# Side-chain replacements in a minibinder against ribosomal protein uL5

The target was the bacterial large ribosomal subunit protein uL5.

Target sequence: MYRIQERYQKEIVPQLMREFTFKNVMQVPRIKKVVVNIGVGSETQTDSKALDAAVSDLIIVTGQKPVVAKARKSIANFKLREGKPIGVKVTLRGQRMWSFLDRLMNVALPRVRDFRGVSSEAFDGRGNYTLGLREQLVFPEIEYDKIDKLRGMEITVVTSAHTDDEGRRLLQLLGMPFSKRGA

Starting minibinder sequence: GSEEAARDERLVKKFQRILYRAIIVEKDDEDVYQIFLVHMAKGSPAAQRRLRKAYRQYMGLDDQ

Predicted starting complex, target first:
């Protein structure tokens, strides 16, 4: 069991129960999955080498082979057709999820240029959080001399929280470096 | 006023981004509905009309 997962079970769960007055442990917010996505633009769709490089970056960063994210249905306001590729993604659960969260919060985020914290407001209204990284190089597993170009990714932490306040506190206790207001 | 319009624009844009991400992370429709209700509660009547339009387009509920 990873140290971050052990802290969650032994320290964070009891703390959340006290702070939010949950009546049983099943009510306590948990991390369900972490989804790492590199979006597919029109240029990426016509350049198979760029797509392969994005896949390679995700394998290196997550230790897991990615899949193509596709629209499940036609959605007019996004100009998407069912089956259209929209990104390359990895869904992390279990041990790989905890390992990635630990590396994200404690290794990658501190390496961001001029890092001042991540937004405390990037929640979706139901406790799920998304952050963007502009450069894959913040992960030390990525070798500068072997990449084709700098590329970013979006990381979504999907939780069982019912409110953003619960989700925010969960991530804060896990070590997410939220930026401070007004400094 | 123009401050309210700016807040409405930010709220609607945020919800649209959340809907797009919901495709990628494969969020179920019940969760998307709850998120929709949260955003509706924050919106002015003008924002609510835009939020409802975005939600209906996402769910395929537009009349054709």
């Amino acid at each position: 069991m990873y140290r971050i997962q052990e802290r969650y079970q032994k320290e964070i769960v009891p703390q959340l129960m006290r702070e939010f007055t949950f009546k049983n442990v099943m009510q306590v917010p948990r991390i369900k999955k972490v989804v790492v996505n590199i979006g597919v633009g029109s240029e990426t769709q016509t350049d198979s080498k760029a797509l392969d490089a994005a896949v390679s970056d995700l394998i290196i960063v997550t230790g897991q082979k990615p899949v193509v994210a596709k629209a499940r249905k036609s959605i007019a306001n996004f100009k998407l057709r069912e089956g259209k590729p929209i990104g390359v993604k990895v869904t992390l659960r279990g041990q790989r999820m905890w390992s990635f969260l630990d590396r994200l919060m404690n290794v990658a985020l501190p390496r961001v240029r001029d890092f001042r914290g991540v937004s405390s407001e990037a929640f979706d209204g139901r406790g799920n959080y998304t952050l963007g990284l502009r450069e894959q190089l913040v992960f030390p597993e990525i070798e500068y001399d072997k990449i084709d170009k700098l590329r970013g990714m979006e990381i979504t932490v999907v939780t069982s929280a019912h409110t953003d306040d619960e989700g925010r506190r969960l991530l804060q206790l896990l070590g997410m470096p939220f930026s401070k207001r007004g400094a | 006023g123009s401050e309210e319009a700016a807040r409405d624009e930010r709220l609607v844009k945020k919800f649209q981004r959340i809907l797009y991400r919901a495709i990628i992370v494969e969020k179920d429709d019940e969760d998307v509905y709850q998120i929709f209700l949260v955003h509706m509660a924050k919106g002015s009547p003008a924002a609510q009309r835009r939020l409802r339009k975005a939600y209906r387009q996402y769910m395929g509920l537009d009349d054709q």

All structures and outcomes described here came from computational prediction, and none was measured in an experiment.

Trial 1. With p.Leu19Val + p.Arg21Lys + p.Met59Phe, the modelled interface deteriorated sharply, and the starting design remained the parent, the best design so far. In the binder's first helix, Leu19 had rested against target Phe78, while Arg21 had lain against target Thr130 and formed a salt bridge with target Glu154. Met59, in the third helix, had only grazed target Lys73. The variant could not be placed reliably on the target, so no single replacement could be blamed.

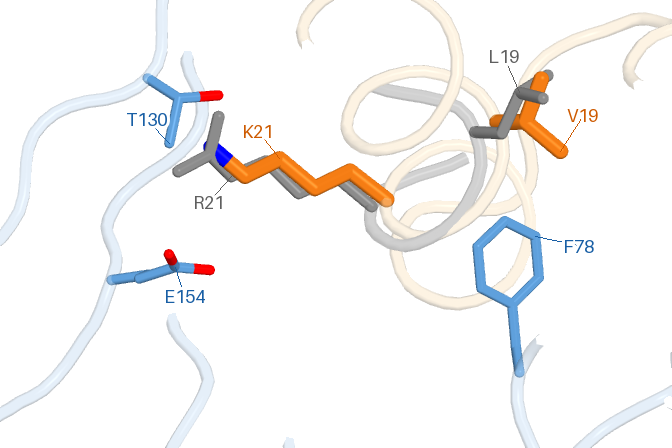
The replacements p.Arg21Lys + p.Leu19Val, with old side chains in gray, new ones in orange, and target Phe78, Thr130 and Glu154 in blue. Only one of the repeated predictions is pictured each time, with dashes for its possible hydrogen bonds; the text follows the consensus of the predictions, so the two can differ.

Trial 2. The pair p.Gln16Ser + p.Glu26Pro was predicted to be strongly deleterious and was discarded. Binder Gln16 had only brushed target Phe78, but Glu26, in the loop after the first helix, had formed a salt bridge with target Lys89. No trustworthy binding mode emerged. Proline removes the charge and restricts the backbone, either of which may have mattered.

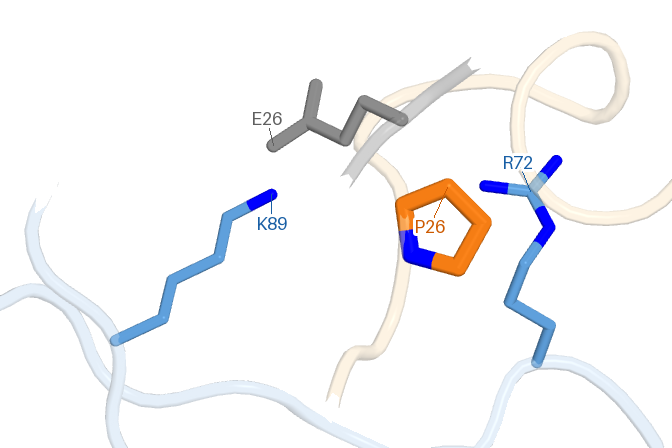
The replacement p.Glu26Pro beside target Arg72 and Lys89.

Trial 3. With p.Gln16Trp + p.Asp31Glu, the modelled interface improved, and this variant became the parent. The broad ring of binder Trp16 lay against target Asn77 and Phe78. In the second helix, Asp31 had lacked a lasting partner, whereas Glu31, longer by one methylene, reached target Arg126 and formed a salt bridge. Binder Gln57 also gained a hydrogen bond to the backbone of target Asn77. Either replacement could have supplied the benefit.

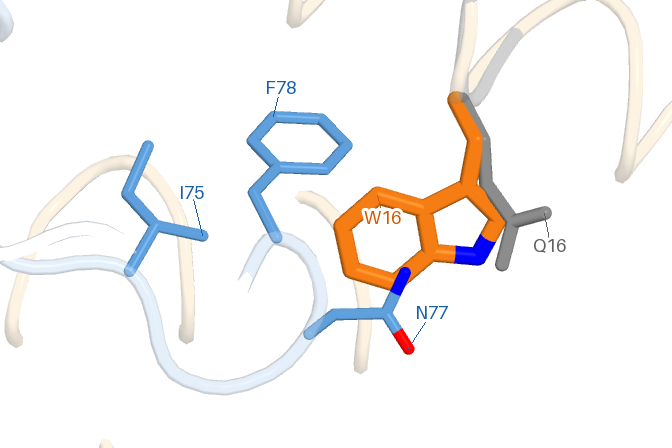
The replacement p.Gln16Trp with target Ile75, Asn77 and Phe78.

Trial 4. The combination p.Gln34Arg + p.Tyr58Glu was expected to reduce affinity and was not kept. Binder Arg34 still touched target Arg126, as glutamine had, but brought like charges close together. In the third helix, Glu58 lost the contact that tyrosine had made with target Ile75, a hydrophobic side chain poorly matched to a carboxylate. Binder Ile23 also left target Phe78, and Gln57 lost its hydrogen bond to the target's Asn77 backbone.

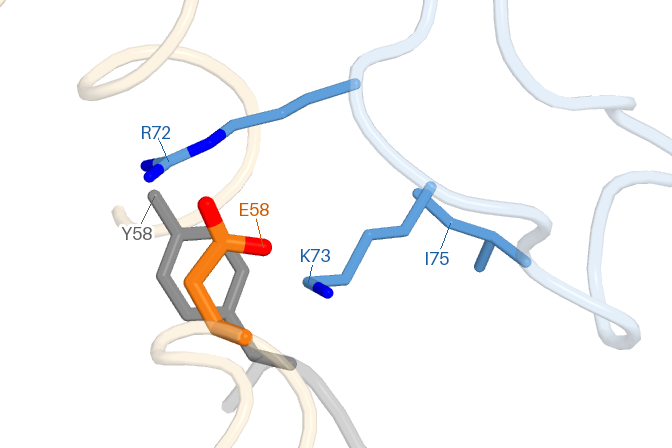
The replacement p.Tyr58Glu near target Arg72, Lys73 and Ile75.

Trial 5. After p.Ile23Asn + p.Gln57Glu, the modelled interface deteriorated, so the parent stood. Binder Ile23 had nestled against target Phe78 and Ile86; Asn23 instead met target Ala71 and hydrogen-bonded to the backbone of Arg72 and Lys73. At binder position 57, the backbone partner shifted from target Asn77 to Ala76. The new polar contacts may not have repaid the loss of hydrophobic packing, since polar groups must give up water to make them.

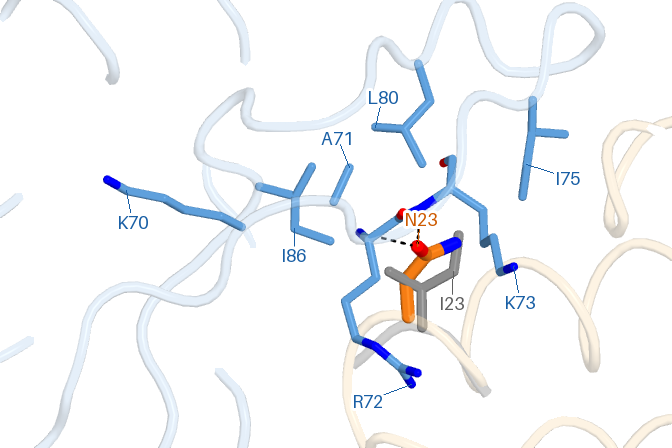
The replacement p.Ile23Asn among target residues including Ala71, Arg72, Lys73 and Ile86.

Trial 6. The set p.Lys27Leu + p.Gln34Arg + p.Tyr58Glu was predicted to be beneficial, and all three replacements were carried forward. Binder loop position 27 exchanged a salt bridge with target Asp124 for hydrophobic contact with target Val158, which binder Val25 now touched too. Arg34 again sat near target Arg126, Glu58 only skimmed target Lys73 and Ile75, and binder Ile23 lost its packing against target Phe78 and Ile86. Because trial 4 had made the other two replacements on the same parent, the gain could be assigned to Leu27, which probably extended a nonpolar patch.

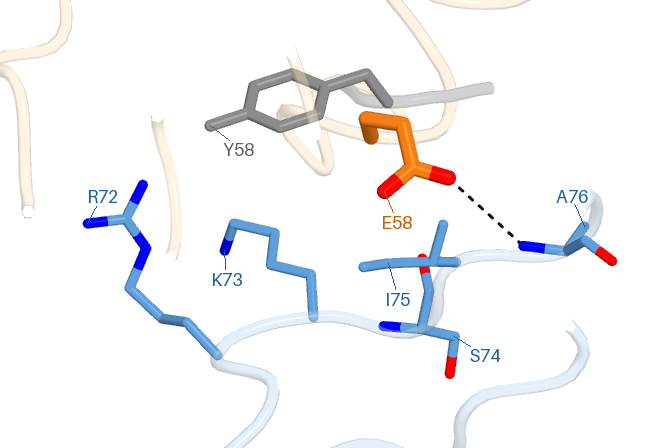
The replacement p.Tyr58Glu alongside the target stretch from Arg72 to Ala76.

Trial 7. Together, p.Ile18Ala + p.Arg21Tyr + p.Asp28Glu were expected to enhance affinity and gave the next parent. Binder Tyr21 gave up the salt bridge with target Glu154 but lay against both that residue and Thr130, as a flat ring can on the face of a sheet. Binder Arg17 gained a hydrogen bond to the target's Thr130 backbone. Ala18 preserved the contact with target Asp124, and neither acidic residue at binder position 28 engaged the target consistently. The individual contributions were not separated.

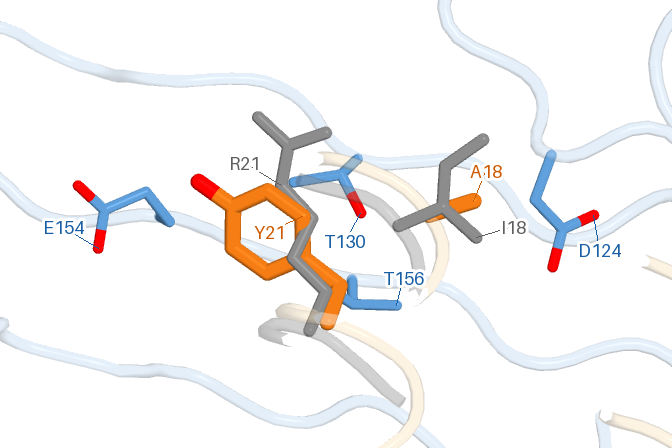
The replacements p.Arg21Tyr + p.Ile18Ala with target Asp124, Thr130, Glu154 and Thr156.

Trial 8. The pair p.Ile24Ala + p.Val38Ala was predicted to be severely deleterious and was dropped. Binder Ile24 had fitted against target Asn37 and Ile86, with its backbone hydrogen-bonded to target Lys89, while Val38 had covered target Gly125. The variant found no dependable placement. Shortening both branched side chains plausibly removed surface needed to seat the first and second helices.

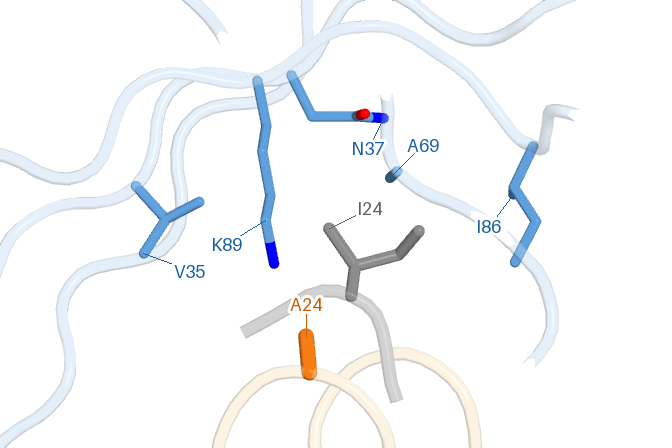
The replacement p.Ile24Ala, with the variant laid onto the parent's pose, near target Val35, Asn37, Ala69, Ile86 and Lys89.

Trial 9. The reversions p.Trp16Gln + p.Arg34Gln were predicted to be neutral, and the parent was retained. Binder Gln16 made only glancing contact with target Asn77, where tryptophan had covered Asn77 and Phe78. Gln34 stayed against target Arg126 without the like charge. Binder Arg17 lost its hydrogen bond to target Thr130, and Glu31 its packing against target Arg126. Relief of repulsion may have offset these losses, or neither position mattered much here.

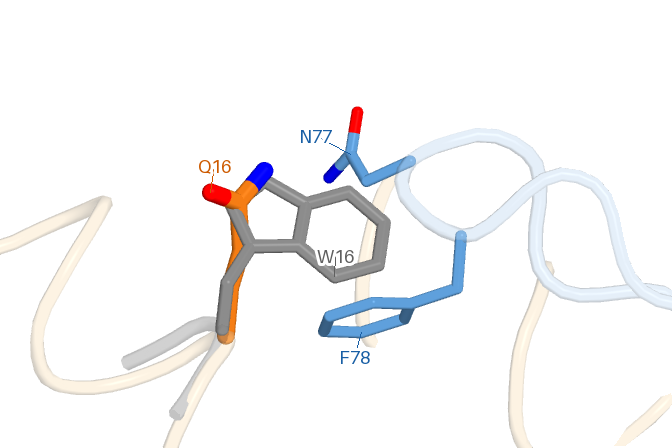
The replacement p.Trp16Gln next to target Asn77 and Phe78.

Trial 10. With p.Tyr21Arg + p.Arg34Gln, the modelled interface deteriorated, and the variant was set aside. Binder Arg21 recovered its salt bridge with target Glu154 and Gln34 still touched target Arg126, while Arg17 and Glu31 lost the same contacts as in trial 9. That neutral trial had also contained Gln34, so the comparison pointed toward position 21, where an aromatic ring apparently served better than a flexible, charged side chain.

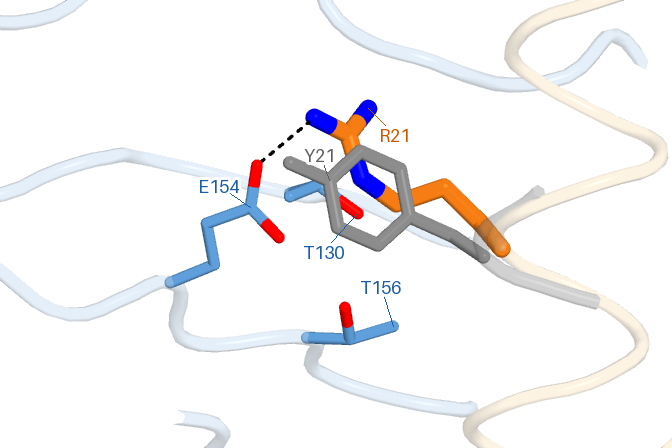
The replacement p.Tyr21Arg with target Thr130, Glu154 and Thr156.

Trial 11. The set p.Glu31Ala + p.Val38Ile + p.Gln57Asp was expected to reduce affinity greatly and was rejected. Binder Ala31 could not maintain the salt bridge with target Arg126, and Ile38, although larger than valine, no longer held contact with target Gly125. Binder position 57 was peripheral before and after. The likeliest explanation was that the second helix had loosened its hold on this target loop.

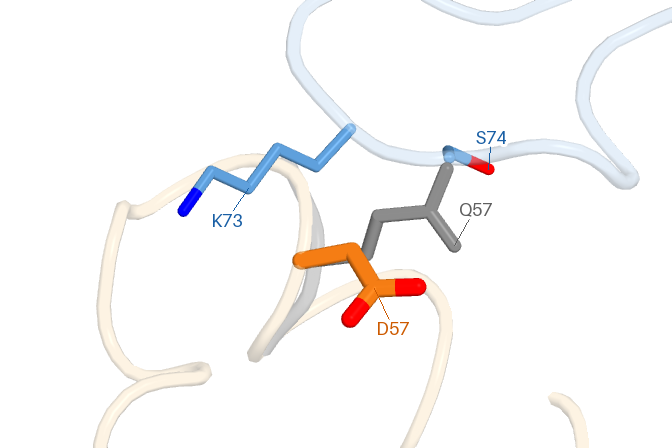
The replacement p.Gln57Asp, with the parent laid onto the new pose, near target Lys73 and Ser74.

Trial 12. Following p.Tyr33Glu + p.Glu58Ile, the modelled interface improved, and both replacements entered the parent. Binder Ile58 settled against target Ile75, which glutamate had only skimmed, restoring the kind of nonpolar contact once made by tyrosine. That offered a reasonable explanation, although an indirect effect of binder position 33, which had no persistent target contact in either form, could not be excluded.

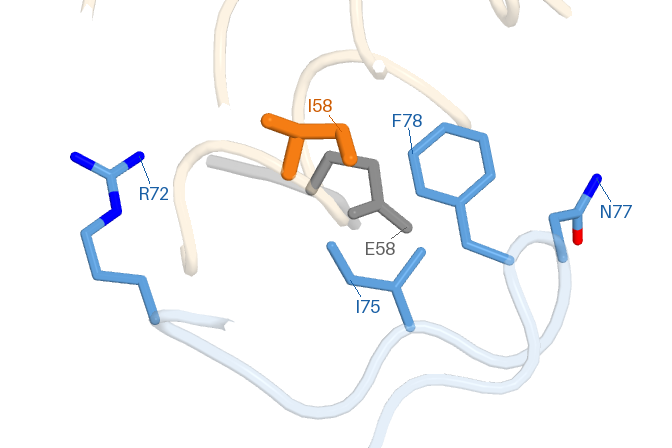
The replacement p.Glu58Ile beside target Arg72, Ile75, Asn77 and Phe78.

Trial 13. The combination p.Lys14Arg + p.Glu26His + p.Gly60Ser was predicted to be highly deleterious, leaving the parent unchanged. Binder Arg14 lost the hydrogen bond that lysine had donated to the backbone of target Glu121. His26 leaned on target Arg72 in place of the salt bridge with Lys89, and neighbouring Leu27 came away from target Val158. Binder position 60 had little contact to lose, so the changes at 14 and 26 seemed the more probable causes.

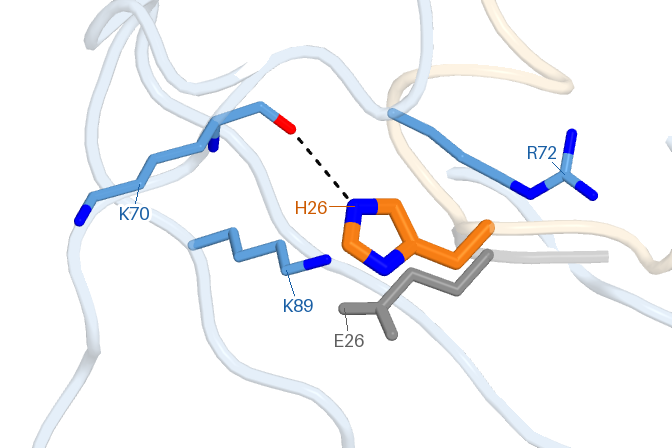
The replacement p.Glu26His with target Lys70, Arg72 and Lys89.

Trial 14. With p.Tyr20Phe + p.Val25Trp, the modelled interface deteriorated drastically, and neither replacement was kept. Binder Tyr20 had touched target Phe78. Val25 had sat among target Val35, Thr156 and Val158, with its backbone hydrogen-bonded to target Lys33. Tryptophan was probably too bulky for that site, but without a credible model of the complex, a role for the lost tyrosine hydroxyl remained possible.

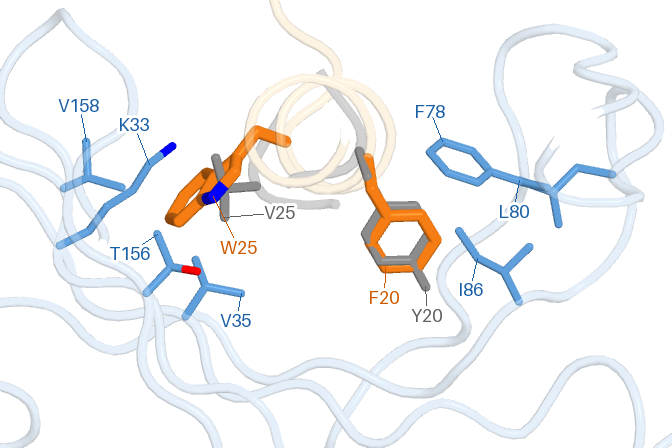
The replacements p.Val25Trp + p.Tyr20Phe among target residues including Lys33, Val35, Phe78, Thr156 and Val158.

Trial 15. The pair p.Leu19Arg + p.Ile35Thr was expected to reduce affinity steeply and was discarded. Binder Leu19 had been at the fringe of target Phe78, whereas Ile35 had pressed against target Asp124 and Arg126. The variant's position on the target was uncertain. Both replacements made hydrophobic positions more polar, which could have disturbed the interface or the binder's own fold.

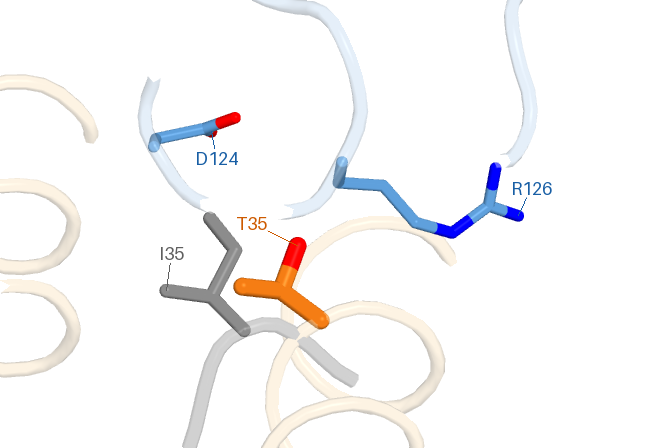
The replacement p.Ile35Thr beside target Asp124 and Arg126.

The best design overall came from trial 12, and its modelled interface was confidently predicted and greatly improved over the start. It carried p.Gln16Trp + p.Ile18Ala + p.Arg21Tyr + p.Lys27Leu + p.Asp28Glu + p.Asp31Glu + p.Tyr33Glu + p.Gln34Arg + p.Tyr58Ile.

Final sequence: GSEEAARDERLVKKFWRALYYAIIVELEDEEVERIFLVHMAKGSPAAQRRLRKAYRQIMGLDDQ

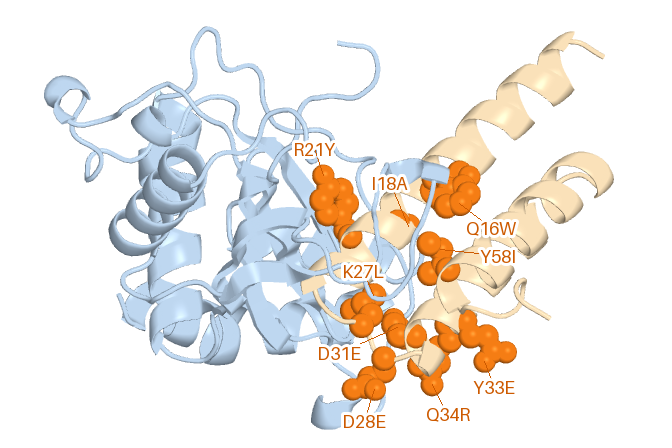
The whole final complex, with the target in pale blue, the binder in pale orange, and side chains that differ from the start as orange spheres.

Against the target's strands, the predictions favored aliphatic binder residues: Ile24 on Asn37 and Ile86, a compact Val25 on Val35, Thr156 and Val158, and Leu27 on Val158. They also favored an aromatic Tyr21 across target Thr130 and Glu154. Against the target's loops, the preferred designs placed nonpolar Ile35 and Val38 along Asp124 to Arg126, Ile23 and Tyr20 at Phe78, and Ile58 at Ile75. The favored polar contacts ran from binder Glu26 and Glu31 to target Lys89 and Arg126, respectively, and from Lys14 to the target's Glu121 backbone. Binder Trp16 and Arg34 were dispensable as a pair.

Most of these preferences were inferred from grouped replacements, with only Leu27 isolated. Within that limit, the predictions argued against shrinking binder positions 24 and 38, enlarging 25, making 23 or 35 polar, or removing the negative charge at 26 or 31.